# Nanobody substitutions against an acylphosphatase

The target is an acylphosphatase from Bacteria division CPR2.

Target sequence: MVKRLHLLVKGDVRGVFYRHHASKKARDLKLTGRIRNEANGDVSISVEGESDALKDFVDWAWEGSPMAEVADVDTTESEAISEFEDFQII

Starting nanobody (VHH), numbered sequentially along the chain: QVQLQESGGGLVQAGGSLRLSCAASGSVFGINLMGWYRQAPGKEREFVAAINRSDKQTYADSVKGRFTISRDNAKNTVYLQMNSLKPEDTAVYYCAVDPLLGGDSVYWGQGTQVTVSS

All structures and binding outcomes here are computed predictions, with no measurements behind them.

## 1. L100S and V106T

In the binder's CDR3, Leu100 rests against target Arg14 and hydrogen-bonds through its backbone to Asn37, while Val106 touches target Phe17 and His20. With L100S and V106T in place, predicted binding is weaker than for the current lead, the starting design.

Ser100 keeps neither contact, though its backbone bonds to Arg14, and Thr106 loses His20. Either loss of nonpolar packing could contribute.

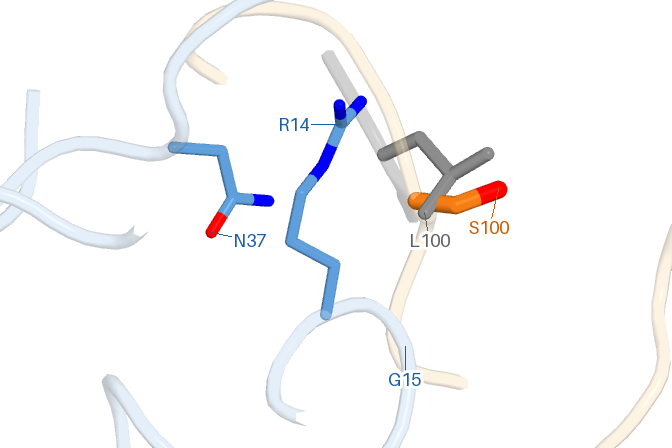
L100S near target Arg14, Gly15 and Asn37, with the old side chain gray, the new one orange and target residues blue. Here and below, any dashes link polar atoms that lie close in one sampled model; the text goes by what most predictions agree on, which may be fewer bonds.

## 2. G102A and S105W

In CDR3, the Gly102 backbone bonds to target Arg19, and Ser105 touches target Ile89. Variant G102A/S105W gives a large loss in predicted affinity.

No reliable binding pose emerges. Added bulk may disturb the loop, but the substitutions cannot be separated.

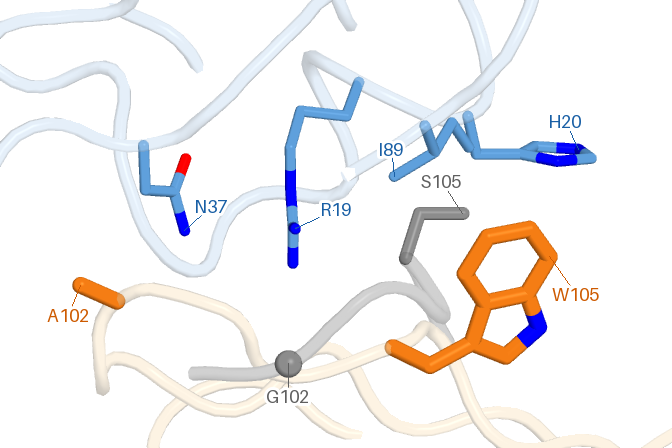
S105W and G102A near target Arg19, His20, Asn37 and Ile89.

## 3. D98N and G103I

CDR3's Asp98 lies against target Gly15 and Phe17, bonds to the Val16 and Phe17 backbone, and forms a salt bridge with Arg19. Binder Gly103 grazes target Ile89 and Ile90. Set against the current lead, D98N/G103I is predicted to be far inferior.

The complex cannot be modelled confidently. Asparagine lacks the charge that suits Arg19, while isoleucine restricts a flexible backbone; either could matter.

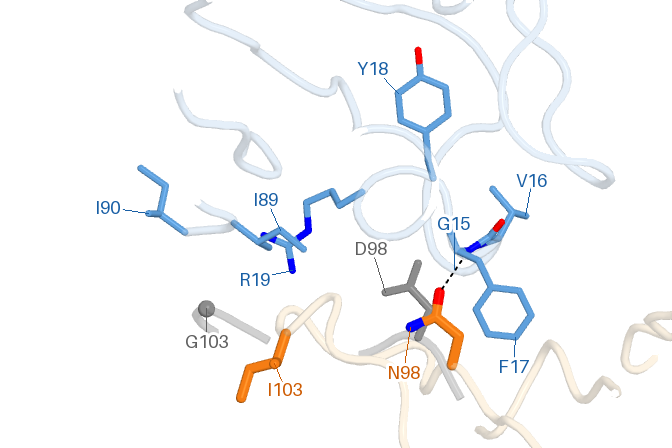
D98N and G103I near target Gly15 through Arg19, Ile89 and Ile90.

## 4. P99F and S105T

CDR3's Pro99 only brushes target Arg19, and Ser105 meets target Ile89. Judged against the current lead, P99F with S105T diminishes predicted binding.

Thr105 nearly loses Ile89, but the Phe99 backbone bonds to target Gly15 and Asn37, and binder Asn32 and Leu33 also bond to Gly15. These gains leave the decline unexplained, though losing proline's rigidity may cost something.

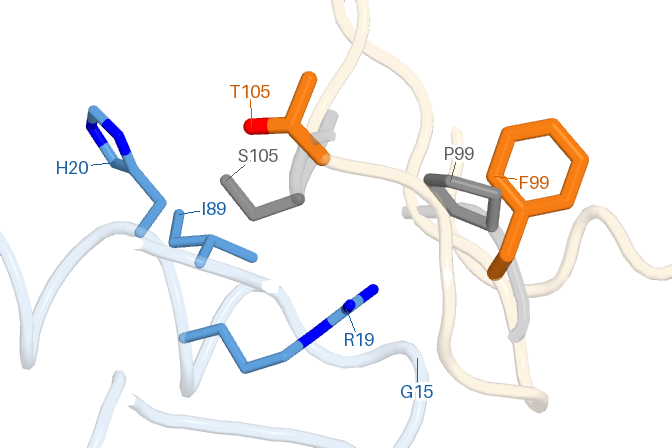
P99F and S105T near target Gly15, Arg19, His20 and Ile89.

## 5. G102Y

Binder Gly102 contacts target Arg19 through a backbone hydrogen bond. Variant G102Y shows a loss in computed affinity.

Tyr102 makes no lasting contact with the target. Its large ring may shift the loop without finding a surface to lie on.

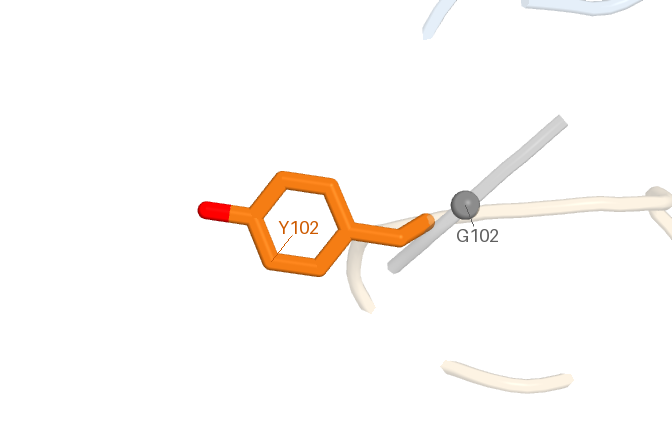
G102Y, with no target residue close enough to be drawn.

## 6. A96K and S105G

At the base of CDR3, Ala96 sits against target Phe17, while Ser105 touches target Ile89. With A96K and S105G in place, predicted binding is much weaker than for the current lead.

No dependable pose results. A long, charged lysine plausibly fits poorly against Phe17, although the glycine may also loosen the loop.

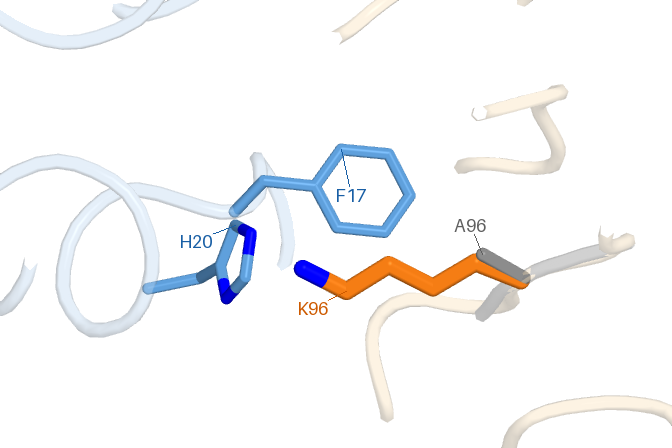
A96K laid onto the earlier design's pose, near target Phe17 and His20.

## 7. D98F and S105I

Binder Asp98 engages the target backbone and Arg19, and Ser105 adjoins target Ile89. For D98F/S105I, predicted affinity falls steeply.

The binder's placement becomes uncertain. Phenylalanine can supply neither the salt bridge nor the side-chain hydrogen bonds, a likely cause, though S105I is not excluded.

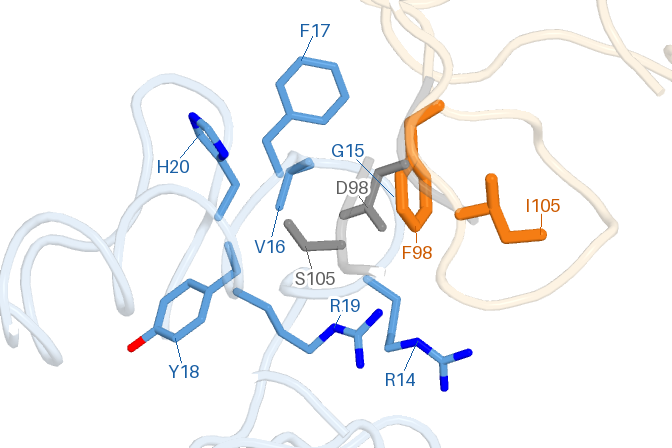
D98F and S105I near target Arg14 through His20.

## 8. L100T

Binder Leu100 touches target Arg14 with its side chain and Asn37 with its backbone. Compared with the current lead, L100T is about indistinguishable in predicted binding and is not adopted.

Thr100 gives up Arg14 but retains the Asn37 bond, and framework Glu44 gains packing against target Lys24. Leucine's contact with Arg14 appears dispensable.

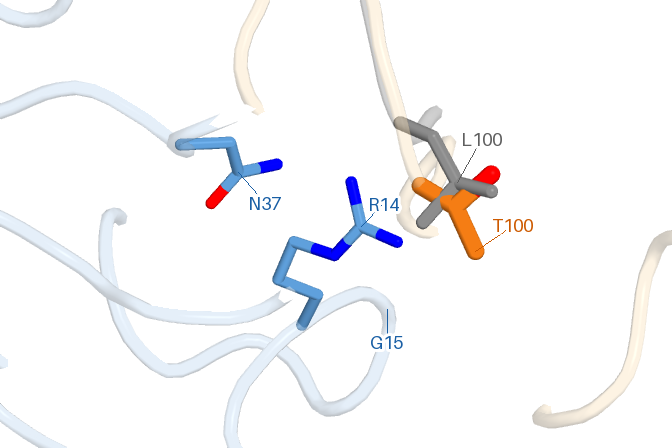
L100T near target Arg14, Gly15 and Asn37.

## 9. L100V and S105L

Binder Leu100 contacts target Arg14 and Asn37, and Ser105 contacts target Ile89. Relative to the current lead, L100V with S105L reduces predicted binding.

Leu105 still meets Ile89. Val100 touches Arg14 and bonds to it through the backbone, but loses Asn37, as Ser100 did. That loss may matter, as may the larger residue at 105.

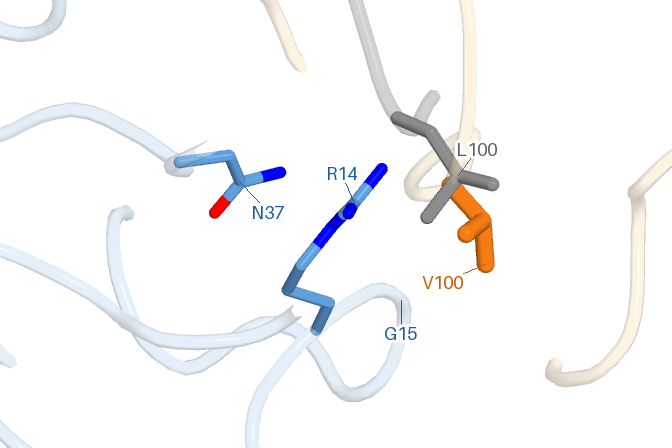
L100V near target Arg14, Gly15 and Asn37.

## 10. D104P and S105A

In CDR3, the Asp104 backbone bonds to target Arg19, and Ser105 lies beside target Ile89. Variant D104P/S105A shows essentially no change in predicted affinity, so the current lead stays.

Pro104 only skims Arg19, while Ala105 touches both Arg19 and Ile89. The added packing may offset the lost bond.

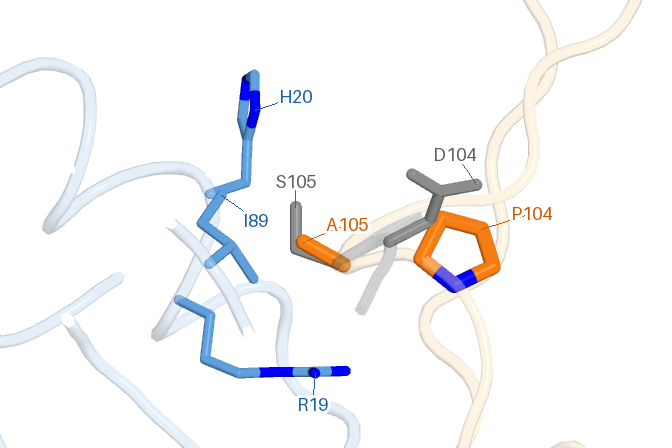
S105A and D104P near target Arg19, His20 and Ile89.

## 11. L100Y

Binder Leu100 leans on target Arg14 and bonds to Asn37. With L100Y in place, modelled binding is weaker than for the current lead.

Tyr100 keeps Arg14 but loses the Asn37 bond, the reverse of Thr100. Every weaker variant at this position lacks that bond, suggesting that backbone placement matters more than side-chain packing.

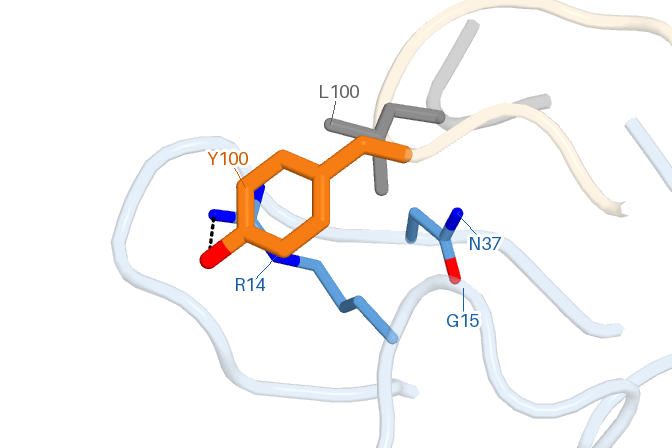
L100Y near target Arg14, Gly15 and Asn37.

## 12. G102S

Binder Gly102 offers only its backbone, which bonds to target Arg19. Variant G102S brings a gain in predicted affinity and becomes the current lead.

Ser102 trades that bond for one to the target's Asn37 backbone, and the binder's Pro99 backbone also bonds to Asn37. A small hydroxyl group probably reaches a polar partner where tyrosine is too large.

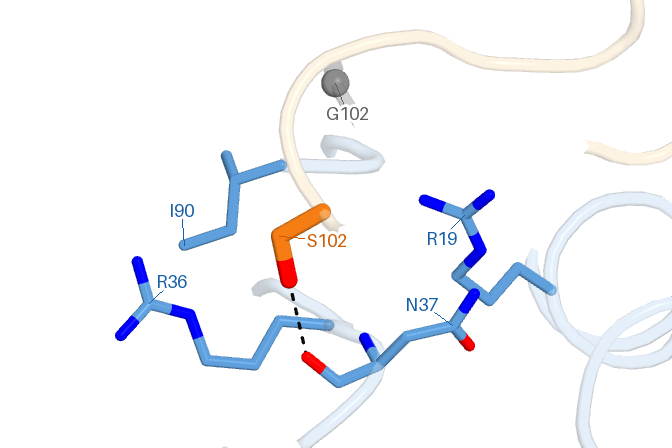
G102S near target Arg19, Arg36, Asn37 and Ile90.

## 13. D98K

In the current lead, binder Asp98 bonds to the backbone of target Gly15, Val16 and Phe17 and pairs with Arg19. Against that lead, D98K is predicted to be far inferior.

No credible pose remains. Lysine likely repels Arg19 and cannot accept the backbone's hydrogen bonds. This single substitution supports the suspicion that losing aspartate also hurt D98N/G103I and D98F/S105I.

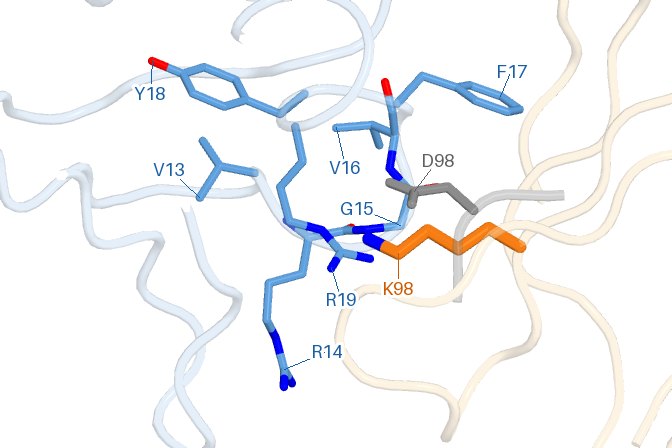
D98K laid onto the earlier design's pose, near target Val13 through Arg19.

## 14. L33I and Q57S

CDR1's Leu33 nestles against target Val16, Phe17 and Met67, while CDR2's Gln57 grazes Met67. Judged against the current lead, L33I with Q57S improves predicted binding, and both are carried forward.

Ile33 keeps the same partners, Ser57 makes no persistent contact, and binder Ala50 now touches Met67. The fit around this nonpolar patch may be better, but neither substitution can be credited alone.

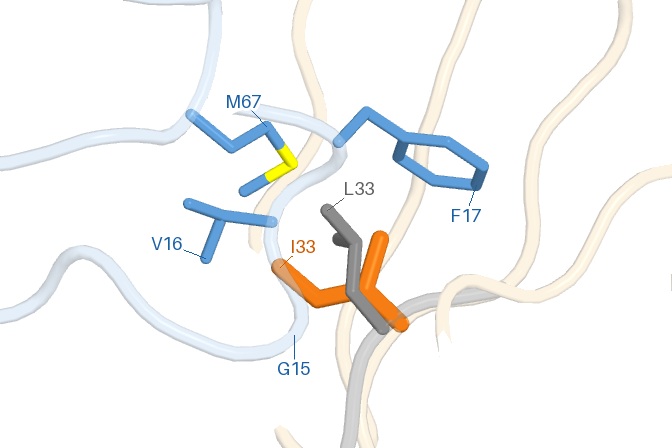
L33I near target Gly15, Val16, Phe17 and Met67.

## 15. N52K

CDR2's Asn52 now makes only glancing contact with target Met67. Variant N52K leaves predicted affinity about unchanged and is not retained.

Lys52 forms salt bridges with target Asp12 and Glu69 and lies against Met67. These contacts do not explain the tie, although the cost of stripping water from charged groups may cancel their benefit.

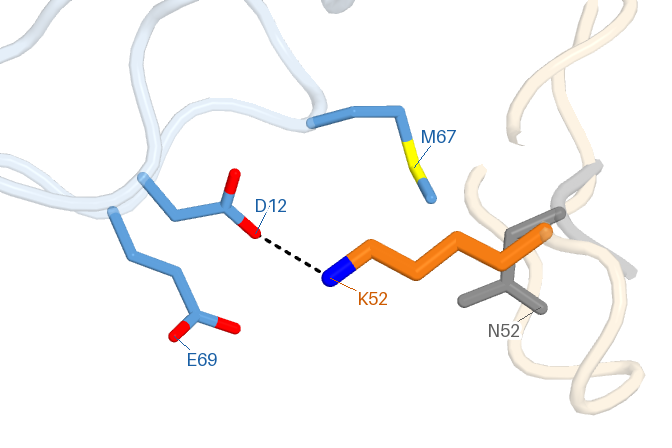
N52K near target Asp12, Met67 and Glu69.

## 16. N52K and T58G

In CDR2, Asn52 brushes target Met67, and Thr58 rests on target Pro66 and Met67. With N52K and T58G in place, predicted binding is stronger than for the current lead, and both are kept.

Lys52 again pairs with Asp12 and Glu69 and touches Met67, now also bonding to its backbone. Gly58 hardly reaches Met67, and binder Ala50 loses that contact. Since N52K alone is neutral, T58G appears to tip the balance, perhaps by letting the lysine settle better. T58G is untested alone.

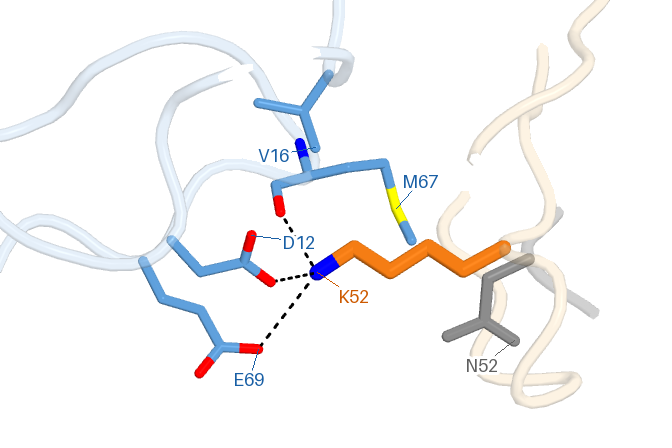
N52K near target Asp12, Val16, Met67 and Glu69.

## What this target wants from a binder

The best design carries L33I, N52K, Q57S, T58G and G102S. It has a confidently modelled interface and is predicted to bind far better than the starting design.

Final sequence: QVQLQESGGGLVQAGGSLRLSCAASGSVFGINIMGWYRQAPGKEREFVAAIKRSDKSGYADSVKGRFTISRDNAKNTVYLQMNSLKPEDTAVYYCAVDPLLSGDSVYWGQGTQVTVSS

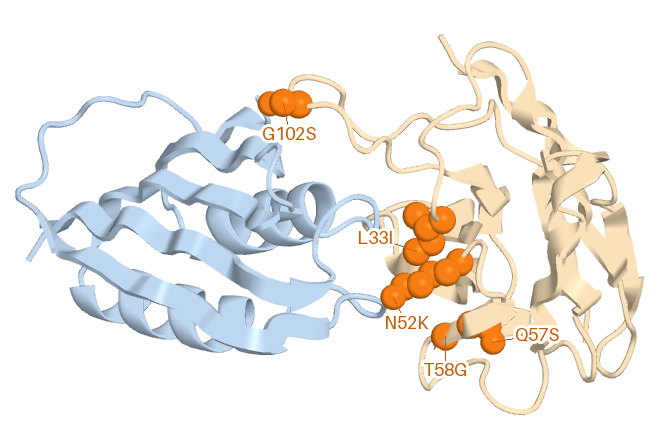
The final complex, with the target pale blue, the binder pale orange and side chains that differ from the start as orange spheres.

The predictions most clearly favor aspartate at binder position 98, bonding to the target's Val16 and Phe17 backbone and pairing with Arg19. They also favor nonpolar cover for target Phe17, supplied by binder Ile33, Ala96, Val106 and framework Tyr37. Framework Trp108 and Phe47, never varied, meet target His20 and Pro66.

Around the edge, the models favor complementary charges: binder Lys52, accompanied by Gly58, faces target Asp12 and Glu69, Lys56 also pairs with Glu69, and Glu44 pairs with target Lys24.

In CDR3, they favor leucine or threonine at 100, preserving the backbone bond to target Asn37, and a small polar serine at 102. That serine's partner varies: in the final model, Ser102 and Gly103 both bond to the target's Ile90 backbone.

The predictions argue against replacing binder Asp98 or placing tyrosine at 100 or 102. Lysine at 96 and larger residues at 105 also look unfavorable, though they appear only alongside other substitutions.